# Recognition of a Duganella anti-sigma regulatory factor by an antibody Fv

Target, an anti-sigma regulatory factor (Ser/Thr protein kinase) from Duganella: MNVTLNHAVLMVAAQAAELRRAAAWLHSEAGARAVPEEDIARLDMCLHEAMANILDHSGLAAPAQIALRLQVQAQARSAVLTIADGGAPYDPTQAATPERPRTLEDTLPGGLGVVMLRGHSDQLDYAYRDGQNCLSVTVRWRAA

Starting Fv: VH: EVQLVESGGGLVKPGGSLKLSCTASGFTFSKYGMSWVRQTPEKRLEWVAFIFSSGSSAYYPDTVKGRFTISRDNAENTLYLQMSSLKSEDTAIYYCARGKDTGLDYWGLGTTLTVSS VL: DIQMTQSPSSLSASLGGRVTITCKASQDIDKRLAWYQHKPGKGPRLLIHYTSRLQPGIPSRFSGSGSGRDYSFSISNLEPEDVATYYCLQFYAYLSFGAGTKLELK

Co-folded model of the target and the binder:
Amino acid sequence: MNVTLNHAVLMVAAQAAELRRAAAWLHSEAGARAVPEEDIARLDMCLHEAMANILDHSGLAAPAQIALRLQVQAQARSAVLTIADGGAPYDPTQAATPERPRTLEDTLPGGLGVVMLRGHSDQLDYAYRDGQNCLSVTVRWRAA
Amino acid sequence: EVQLVESGGGLVKPGGSLKLSCTASGFTFSKYGMSWVRQTPEKRLEWVAFIFSSGSSAYYPDTVKGRFTISRDNAENTLYLQMSSLKSEDTAIYYCARGKDTGLDYWGLGTTLTVSS
Amino acid sequence: DIQMTQSPSSLSASLGGRVTITCKASQDIDKRLAWYQHKPGKGPRLLIHYTSRLQPGIPSRFSGSGSGRDYSFSISNLEPEDVATYYCLQFYAYLSFGAGTKLELK
């Protein structure tokens, strides 16, 4: 077995219309690699929140690209979705820190916010490398 | 000003179907995720469905999964809830609510569904 | 599914007094907790988000606190318009509401 067989990549434009294409890709690739439906839903929630955050906060001008990578280790019953963008450094794992005062301007449109990423993932990691924000979302499931 | 107006409630027999609508104004509807929440006769609030701003994905609690479908028409600023296989436990006031990183920040006045033989 | 246990189910208090309502989550929700006021014939009104942050336009006599699994909501200087049912909401993983607390004035 080859490591590349458990890996899929998609490039999408930083545009709201691309969310449907990204979600369809995720469902197809995770399903083909035997990720359980409920865990595909968890990854899908995180994908939407991460992409909405990039679209609303990153300063990216269209038609900048977002790189999506799915890696599934079926024997370990684990999947990692990585979402990468070339915007200014922005760590969404720290973004909803409410200790600082918020104004109306700080309350942004979108889903239910970055906090849902933590609630729907088993692990959430951020790194800024090679000029890109890289957010990795891990889900793990029990043996069938 | 943000306004959310629900409609389409009524009296339905068990096993029946009904579609609720919510018309939004006063904000850019296509930028926000949206939710349906219901209040039961016992005055409990229950989350029913959520849909992302693009309409590409939707989520449900187990109590309604497979029976209810949330959808949206961003060109018409309208949110929908298609309900089928209705049970007496679905009797409630159904609210349309706007998603934010602060939770559900604006709600409509609700529309009433009664499921009774 | 995260369960929210809200206490008490009802309260009766005097004008100008103070009340406290609690919510306990079945797991740590990292302060992702909101408080709502609900009056008959109206939609719920968001009072407090992220445990302690007042929404714009909400009087400072409303307050919230807590962390981990344990959260509290208080109203001081009770006024007649505070007669309502109050709910907590967790938004850490999906959405779950507490059972509600009906507040009445004596």
């Amino acid at each position: 077995m080859n490591v590349t067989l458990n890996h899929a990549v998609l490039m999408v434009a930083a545009q709201a219309a691309e969310l449907r294409r990204a979600a369809a890709w995720l469902h197809s690739e995770a399903g083909a690699r035997a990720v359980p439906e409920e865990d595909i839903a968890r990854l899908d929630m995180c994908l939407h929140e991460a992409m909405a955050n990039i679209l609303d906060h990153s300063g990216l001008a269209a038609p900048a690209q977002i790189a999506l990578r799915l890696q599934v280790q079926a024997q370990a019953r684990s999947a990692v979705l990585t979402i990468a963008d070339g915007g200014a450094p922005y760590d969404p794992t720290q973004a909803a820190t409410p200790e600082r005062p918020r104004t109306l301007e700080d309350t942004l449109p979108g889903g239910l916010g970055v906090v849902m990423l933590r609630g729907h993932s088993d692990q959430l990691d951020y790194a800024y490398r090679d000029g890109q924000n890289c957010l990795s979302v891990t889900v793990r499931w029990r043996a069938a | 000003e943000v306004q959310l107006v629900e409609s389409g409630g009524g009296l339905v027999k068990p096993g029946g179907s009904l579609k609720l609508s919510c018309t939004a104004s006063g904000f850019t509807f296509s930028k926000y995720g949206m939710s349906w929440v219901r209040q039961t006769p016992e005055k409990r609030l229950e989350w029913v469905a959520f849909i992302f701003s693009s309409g590409s994905s939707a989520y449900y609690p187990d109590t309604v999964k497979g029976r209810f479908t949330i959808s949206r028409d961003n060109a018409e600023n309208t949110l929908y809830l298609q309900m089928s296989s209705l049970k007496s436990e679905d009797t409630a006031i159904y609210y349309c609510a706007r998603g934010k990183d602060t939770g559900l920040d604006y709600w409509g006045l609700g529309t009433t569904l009664t499921v009774s033989s | 599914d995260i369960q929210m246990t809200q206490s008490p189910s009802s309260l009766s208090a005097s004008l100008g007094g103070r009340v406290t309502i609690t919510c306990k989550a079945s797991q740590d929700i990292d302060k992702r907790l909101a408080w709502y006021q609900h009056k008959p014939g109206k939609g719920p009104r968001l009072l407090i988000h992220y445990t302690s942050r007042l929404q714009p336009g909400i009087p400072s006599r409303f307050s919230g606190s807590g962390s981990g699994r344990d959260y509290s909501f208080s109203i001081s200087n009770l006024e007649p318009e505070d007669v309502a049912t109050y709910y907590c909401l967790q938004f850490y993983a999906y959405l779950s509401f507490g059972a509600g607390t009906k507040l009445e004035l004596k």

Antibody residues are marked HC (heavy chain) or LC (light chain), and unmarked residues belong to the target. Numbering is sequential along each chain.

The site includes a helix bearing Met45 and His48, a long, mostly looped stretch leading to Gly110, Gly111 and Leu112, and a helix carrying Val115 to His120. All structures, and every gain, loss or neutral result, are computed rather than measured. Each design is made from, and compared with, the best so far, called the baseline.

## CDR-H2 and the light-chain rim

HC Tyr59→Arg leaves predicted binding essentially unchanged and is not kept. Arginine retains tyrosine's hydrogen bond to the Met45 backbone but, as the pose shifts, exchanges contacts with Ala41 and Asp44 for packing against Met116 and His120. The gains and losses appear to cancel.

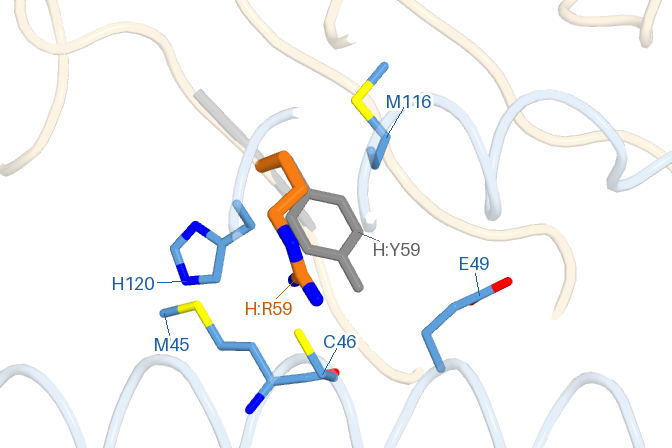
HC Tyr59→Arg near Met45, Met116 and His120, with the old binder laid onto the new pose, the old side chain gray, the new one orange and target residues blue. These views use one predicted model apiece and draw its polar contacts as dashes; a bond that most other predictions lack is treated as absent in the text.

With HC Tyr59→Lys, LC Arg53→Phe and LC Ala93→Asn, the Fv is far less likely to bind, by the model. No reliable pose emerges. Phenylalanine cannot reproduce the hydrogen bond from LC Arg53 to the Glu99 backbone, but the other edits may matter as much.

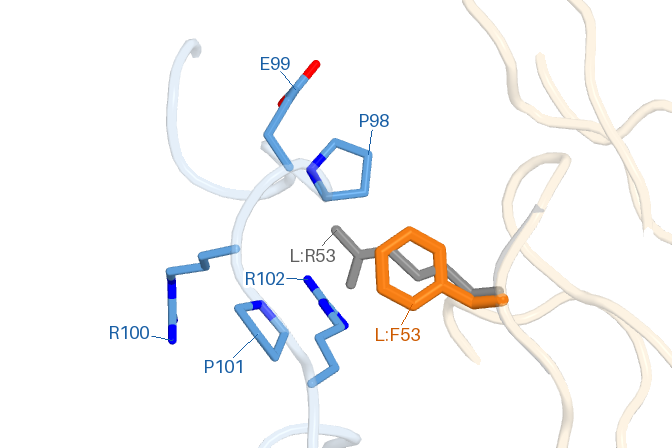
LC Arg53→Phe, laid onto the earlier pose, near Pro98, Glu99 and Arg100.

HC Phe50→Leu, HC Gly55→Asp and HC Ser56→Ala together reduce predicted binding sharply. In the baseline, HC Phe50 lies against Gly111 and Leu112, and HC Ser56 hydrogen-bonds to His48. Losing the ring or the hydroxyl could be costly, though the new complex is too uncertain to tell.

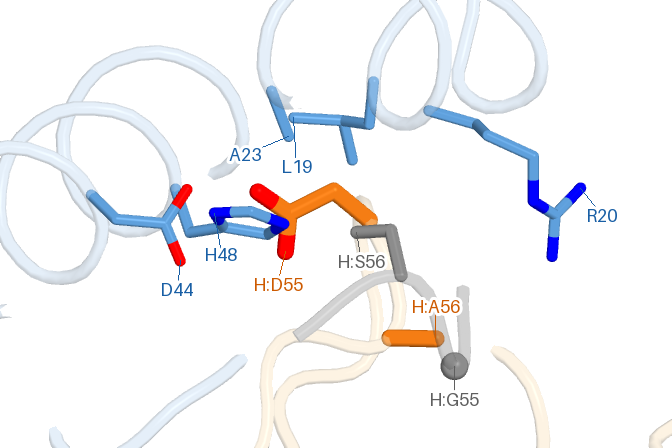
HC Ser56→Ala and HC Gly55→Asp, laid onto the earlier pose, near Arg20, Asp44 and His48.

## CDR-L3 and the Val115 helix

LC Tyr94→Ser improves predicted binding and enters the baseline. Tyrosine's contacts with Met45 and His120 give way to a main-chain hydrogen bond with Val115. The Fv shifts, bringing HC Trp47 and HC Tyr59 onto Met116 while CDR-H1 loses its backbone bonds to Gly110. The benefit may come from this reseating more than from serine itself.

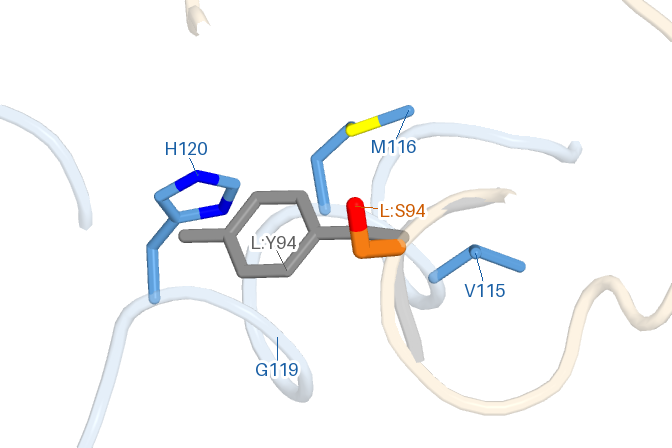
LC Tyr94→Ser near Val115, Met116 and His120, with the old binder laid onto the new pose.

LC Ser94→Ile has a strongly negative predicted effect, so serine stays. The variant cannot be placed with confidence. A side chain branched so close to the backbone may disturb the main-chain bond to Val115.

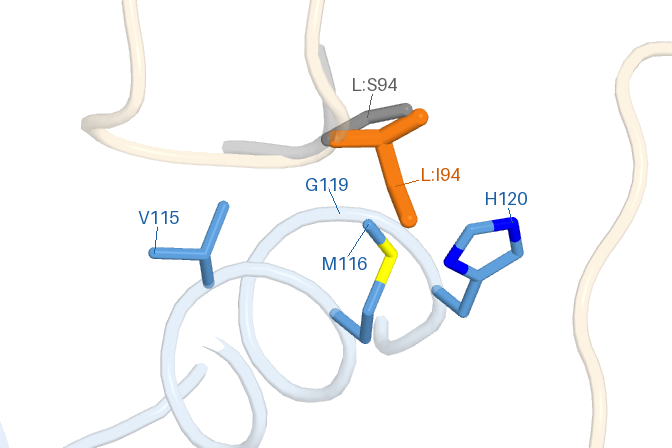
LC Ser94→Ile, laid onto the earlier pose, near Val115, Gly119 and His120.

## Around Gly110, Gly111 and Leu112

With HC Gly33→Asn, the modelled interface improves, and the edit is carried forward. Glycine has no persistent contact in the baseline, whereas asparagine rests against Gly110 and hydrogen-bonds to the backbones of Gly110 and Gly111. These target glycines leave their peptide groups accessible, which probably suits a short amide. Some contacts of HC Asp101 and LC Arg32 are lost in exchange.

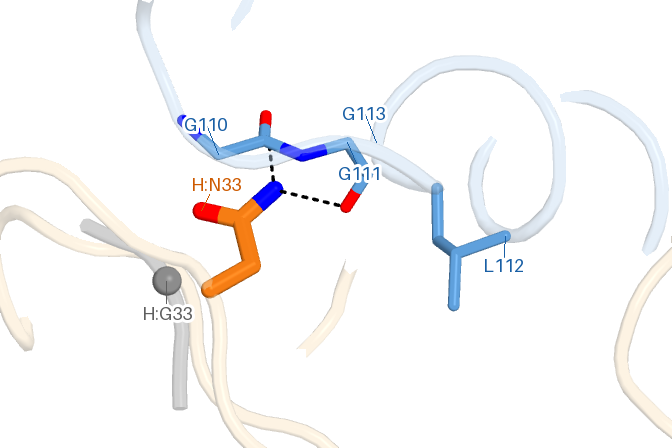
HC Gly33→Asn beside Gly110, Gly111 and Leu112.

HC Tyr32→Trp is about neutral in silico and is not adopted. Tyrosine only grazes Glu105 and Gly110, and tryptophan only grazes Gly110, so the larger ring finds little to use here.

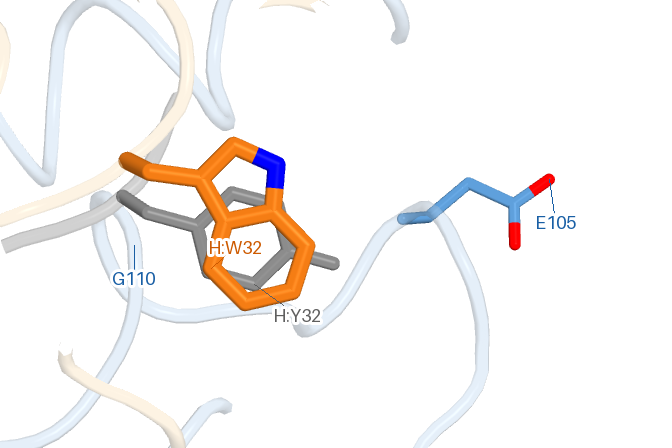
HC Tyr32→Trp near Glu105 and Gly110.

LC Leu95→Phe reduces predicted binding. Both side chains contact Leu112 and Met116, but with phenylalanine present, HC Leu104 and LC Phe91 lose their packing against Leu112. The ring probably crowds its neighbours, and leucine is retained.

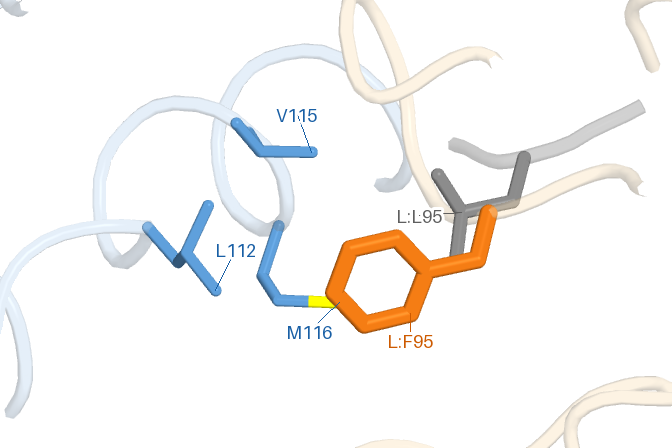
LC Leu95→Phe beside Leu112, Val115 and Met116.

## The methionine patch and its flanking loops

The design combining HC Tyr32→Trp, HC Tyr59→Leu and HC Thr102→Tyr outperforms the baseline in silico and replaces it. HC Leu59 keeps tyrosine's packing against Met45, Met116 and His120, a largely nonpolar patch suited to an aliphatic chain. HC Tyr102 reaches Pro101, where threonine had no steady partner. HC Trp32 now lies along Thr107 to Gly110 and hydrogen-bonds to the Leu108 backbone. Since that edit is neutral alone, any benefit from it seems to depend on its companions.

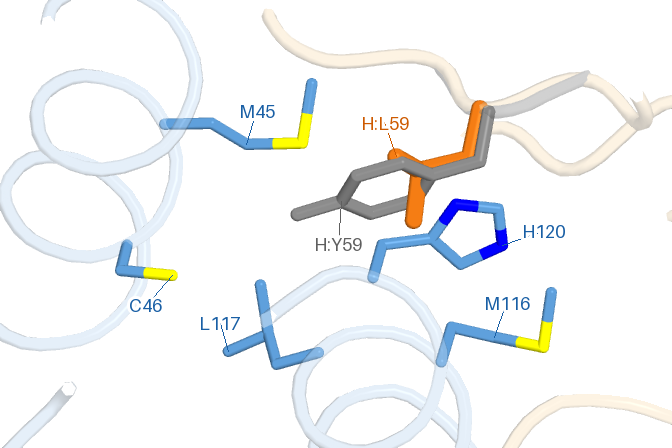
HC Tyr59→Leu among Met45, Met116 and His120.

Predicted binding is about the same after HC Phe52→Leu, HC Tyr102→Trp and LC Leu95→Ile, and the baseline stands. HC residue 52 moves from Glu49, Gly113 and Leu117 to Met45 and His48. HC Trp102 loses Pro101, and LC Ile95 only brushes Leu112 and Met116. New contacts, including a salt bridge from HC Lys65 to Glu38, may compensate.

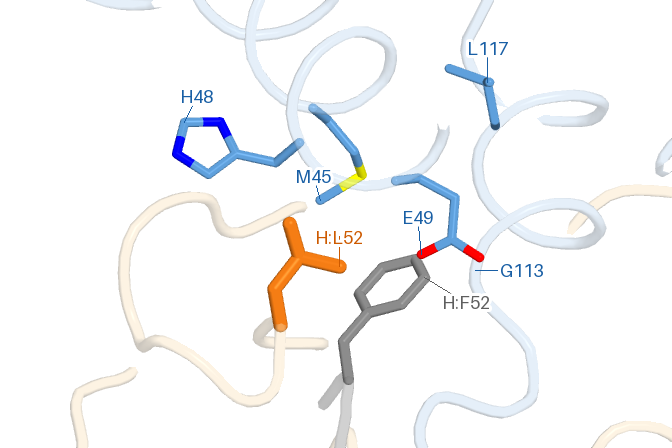
HC Phe52→Leu near Met45, His48, Glu49 and Leu117.

HC Ala58→Val, LC Arg53→Tyr and LC Ser94→Tyr have a positive predicted effect and form the new baseline. The restored LC Tyr94 keeps serine's main-chain bond to Val115, adds packing against Met116, Gly119 and His120, and hydrogen-bonds to His120. LC Tyr53 meets Pro98 as arginine did, and HC Val58 remains at the fringe of Met45. LC Tyr94 thus sits differently than at the start, although its share of the gain is not isolated.

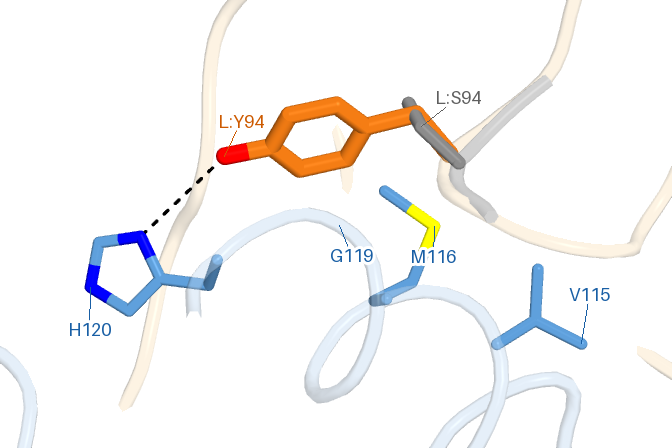
LC Ser94→Tyr beside Val115, Met116, Gly119 and His120.

## CDR-H3, the light chain and the Leu112 cluster

HC Asp101→Arg, LC Tyr53→His and LC Tyr92→Phe make no clear difference to predicted binding and are set aside. Despite its charge reversal, HC residue 101 merely moves from Ala96 to Ala95. LC His53 still meets Pro98, and LC Phe92 preserves the packing and backbone bond with Arg118, suggesting that the hydroxyl is dispensable there.

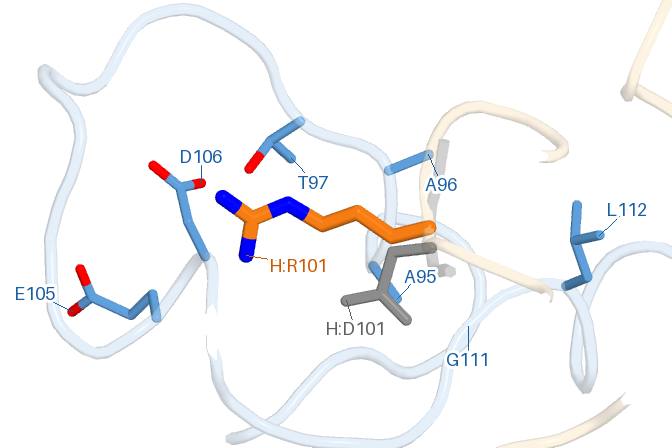
HC Asp101→Arg near Ala95, Ala96, Glu105 and Asp106.

With HC Leu104→Met, LC Arg32→Pro and LC Tyr94→Gly, the design underperforms severely in silico. It has no dependable pose. The edits alter a partner of Leu112, remove the side chain that bonds to Thr93 and Gln94, and strip the ring from beside His120. Proline and glycine may also reshape their loops, so the cause remains open.

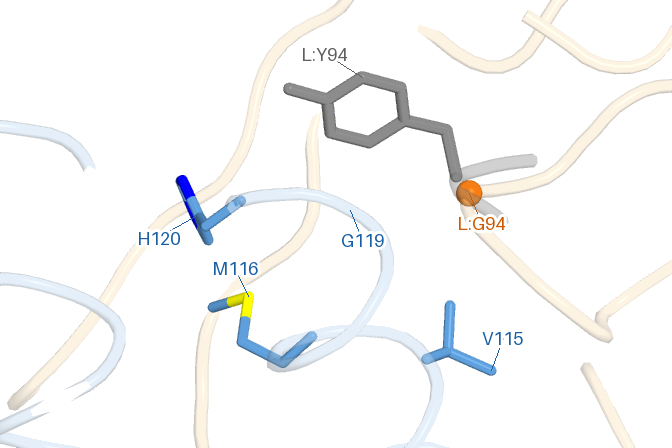
LC Tyr94→Gly, laid onto the earlier pose, near Val115, Met116 and His120.

HC Phe50→Ile greatly reduces predicted binding. Isoleucine still touches Leu112 and Met116, but packing is lost between HC Trp47 and Met116, HC Phe52 and Leu117, and HC Trp32 and Leu108. The flat ring may organize the surrounding interface, a reading consistent with the earlier design carrying leucine here.

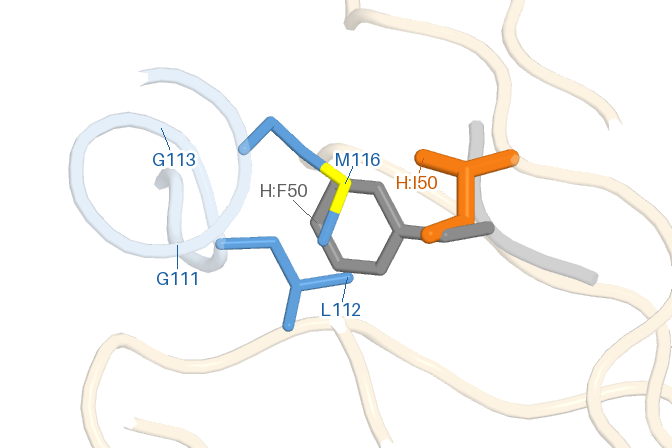
HC Phe50→Ile beside Leu112, Gly113 and Met116.

## The edges of the site

The modelled interface deteriorates with HC Ser57→Gly, LC Tyr92→Ser and LC Ala93→Gln. HC Gly57 gives up serine's hydrogen bond to Glu49 and most of its contact with Met45. LC Ser92 keeps the backbone bond to Arg118 but loses the ring's packing, while LC Gln93 touches Arg118 as alanine did. Either truncation could account for the decline.

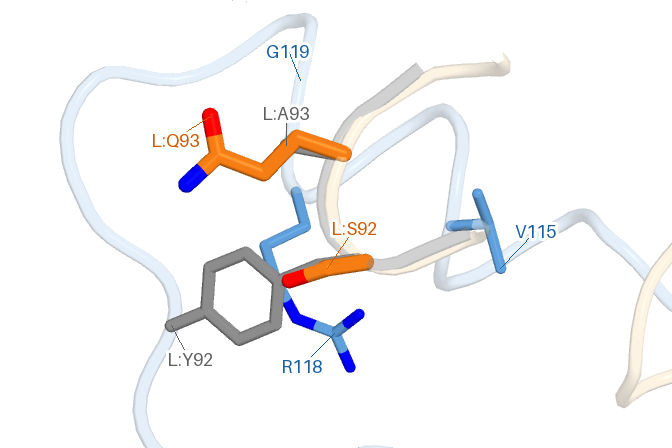
LC Ala93→Gln and LC Tyr92→Ser near Val115, Arg118 and Gly119.

HC Trp32→Tyr, HC Tyr102→Lys and LC Phe91→Leu roughly match the baseline in silico and are not retained. HC Tyr32 trades packing against Leu108 and Pro109 for a hydrogen bond to Asp106. HC Lys102 replaces a marginal tyrosine contact with a salt bridge to Glu105, and LC Leu91 loosens from Val115. Polar gains seem to offset the lost packing.

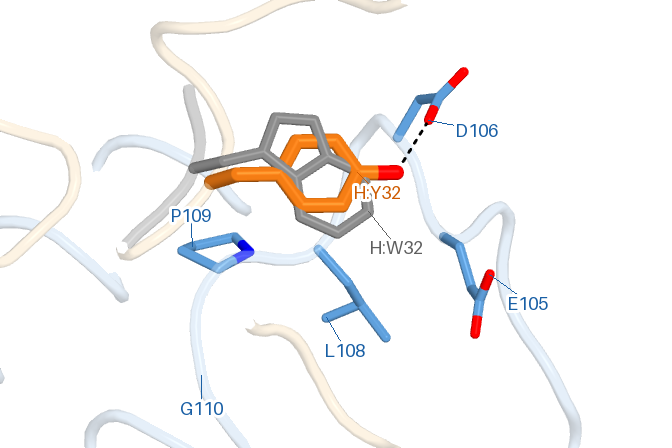
HC Trp32→Tyr near Asp106, Leu108 and Pro109.

HC Ser56→Thr leaves predicted binding about level, so serine remains. Both residues hydrogen-bond to His48, and threonine's added packing there brings no evident benefit.

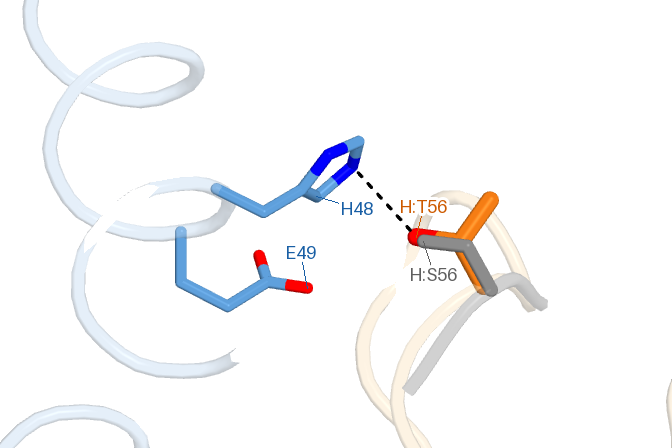
HC Ser56→Thr beside His48 and Glu49.

## The whole interface

The best design carries HC Tyr32→Trp, HC Gly33→Asn, HC Ala58→Val, HC Tyr59→Leu, HC Thr102→Tyr and LC Arg53→Tyr, with LC Tyr94 restored. It far outperforms the starting Fv in silico, and its interface is predicted with confidence.

Final Fv: VH: EVQLVESGGGLVKPGGSLKLSCTASGFTFSKWNMSWVRQTPEKRLEWVAFIFSSGSSVLYPDTVKGRFTISRDNAENTLYLQMSSLKSEDTAIYYCARGKDYGLDYWGLGTTLTVSS VL: DIQMTQSPSSLSASLGGRVTITCKASQDIDKRLAWYQHKPGKGPRLLIHYTSYLQPGIPSRFSGSGSGRDYSFSISNLEPEDVATYYCLQFYAYLSFGAGTKLELK

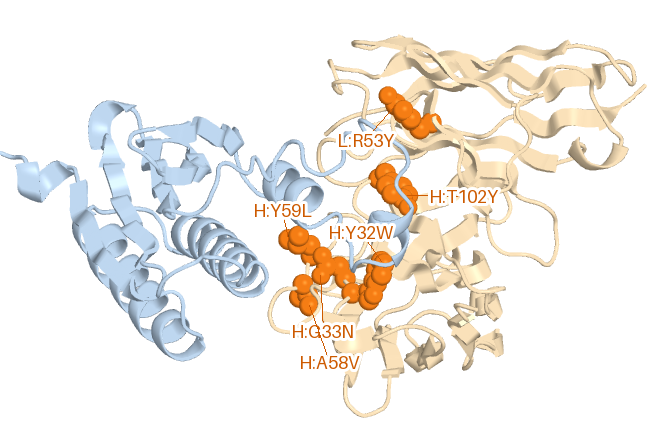
The final complex, with the target pale blue, the binder pale orange and side chains that differ from the start as orange spheres.

The predictions favor a closely fitted nonpolar core over Leu112, Met116 and Met45. It uses an aromatic ring at HC 50, supported by HC Trp47, and leucine-sized chains at LC 95 and HC 59. Beside it, a short amide at HC 33 engages the backbone around Gly111, the clearest case of one side chain adding a useful contact.

Along the Val115 helix, they favor a main-chain bond from LC 94, which serine can make and which tyrosine, in the final setting, combines with packing against His120. Rings at HC 32 and LC 92 and hydroxyls at HC 56 and HC 57 suit the edges, though the evidence is less direct. HC 101 and HC 102 tolerate varied chemistry in the combinations tried.

The model disfavors isoleucine at HC 50 or LC 94 and phenylalanine at LC 95. Combined edits also argue for caution in stripping away the side chains that meet Glu49, Gln94, Arg118 and His120.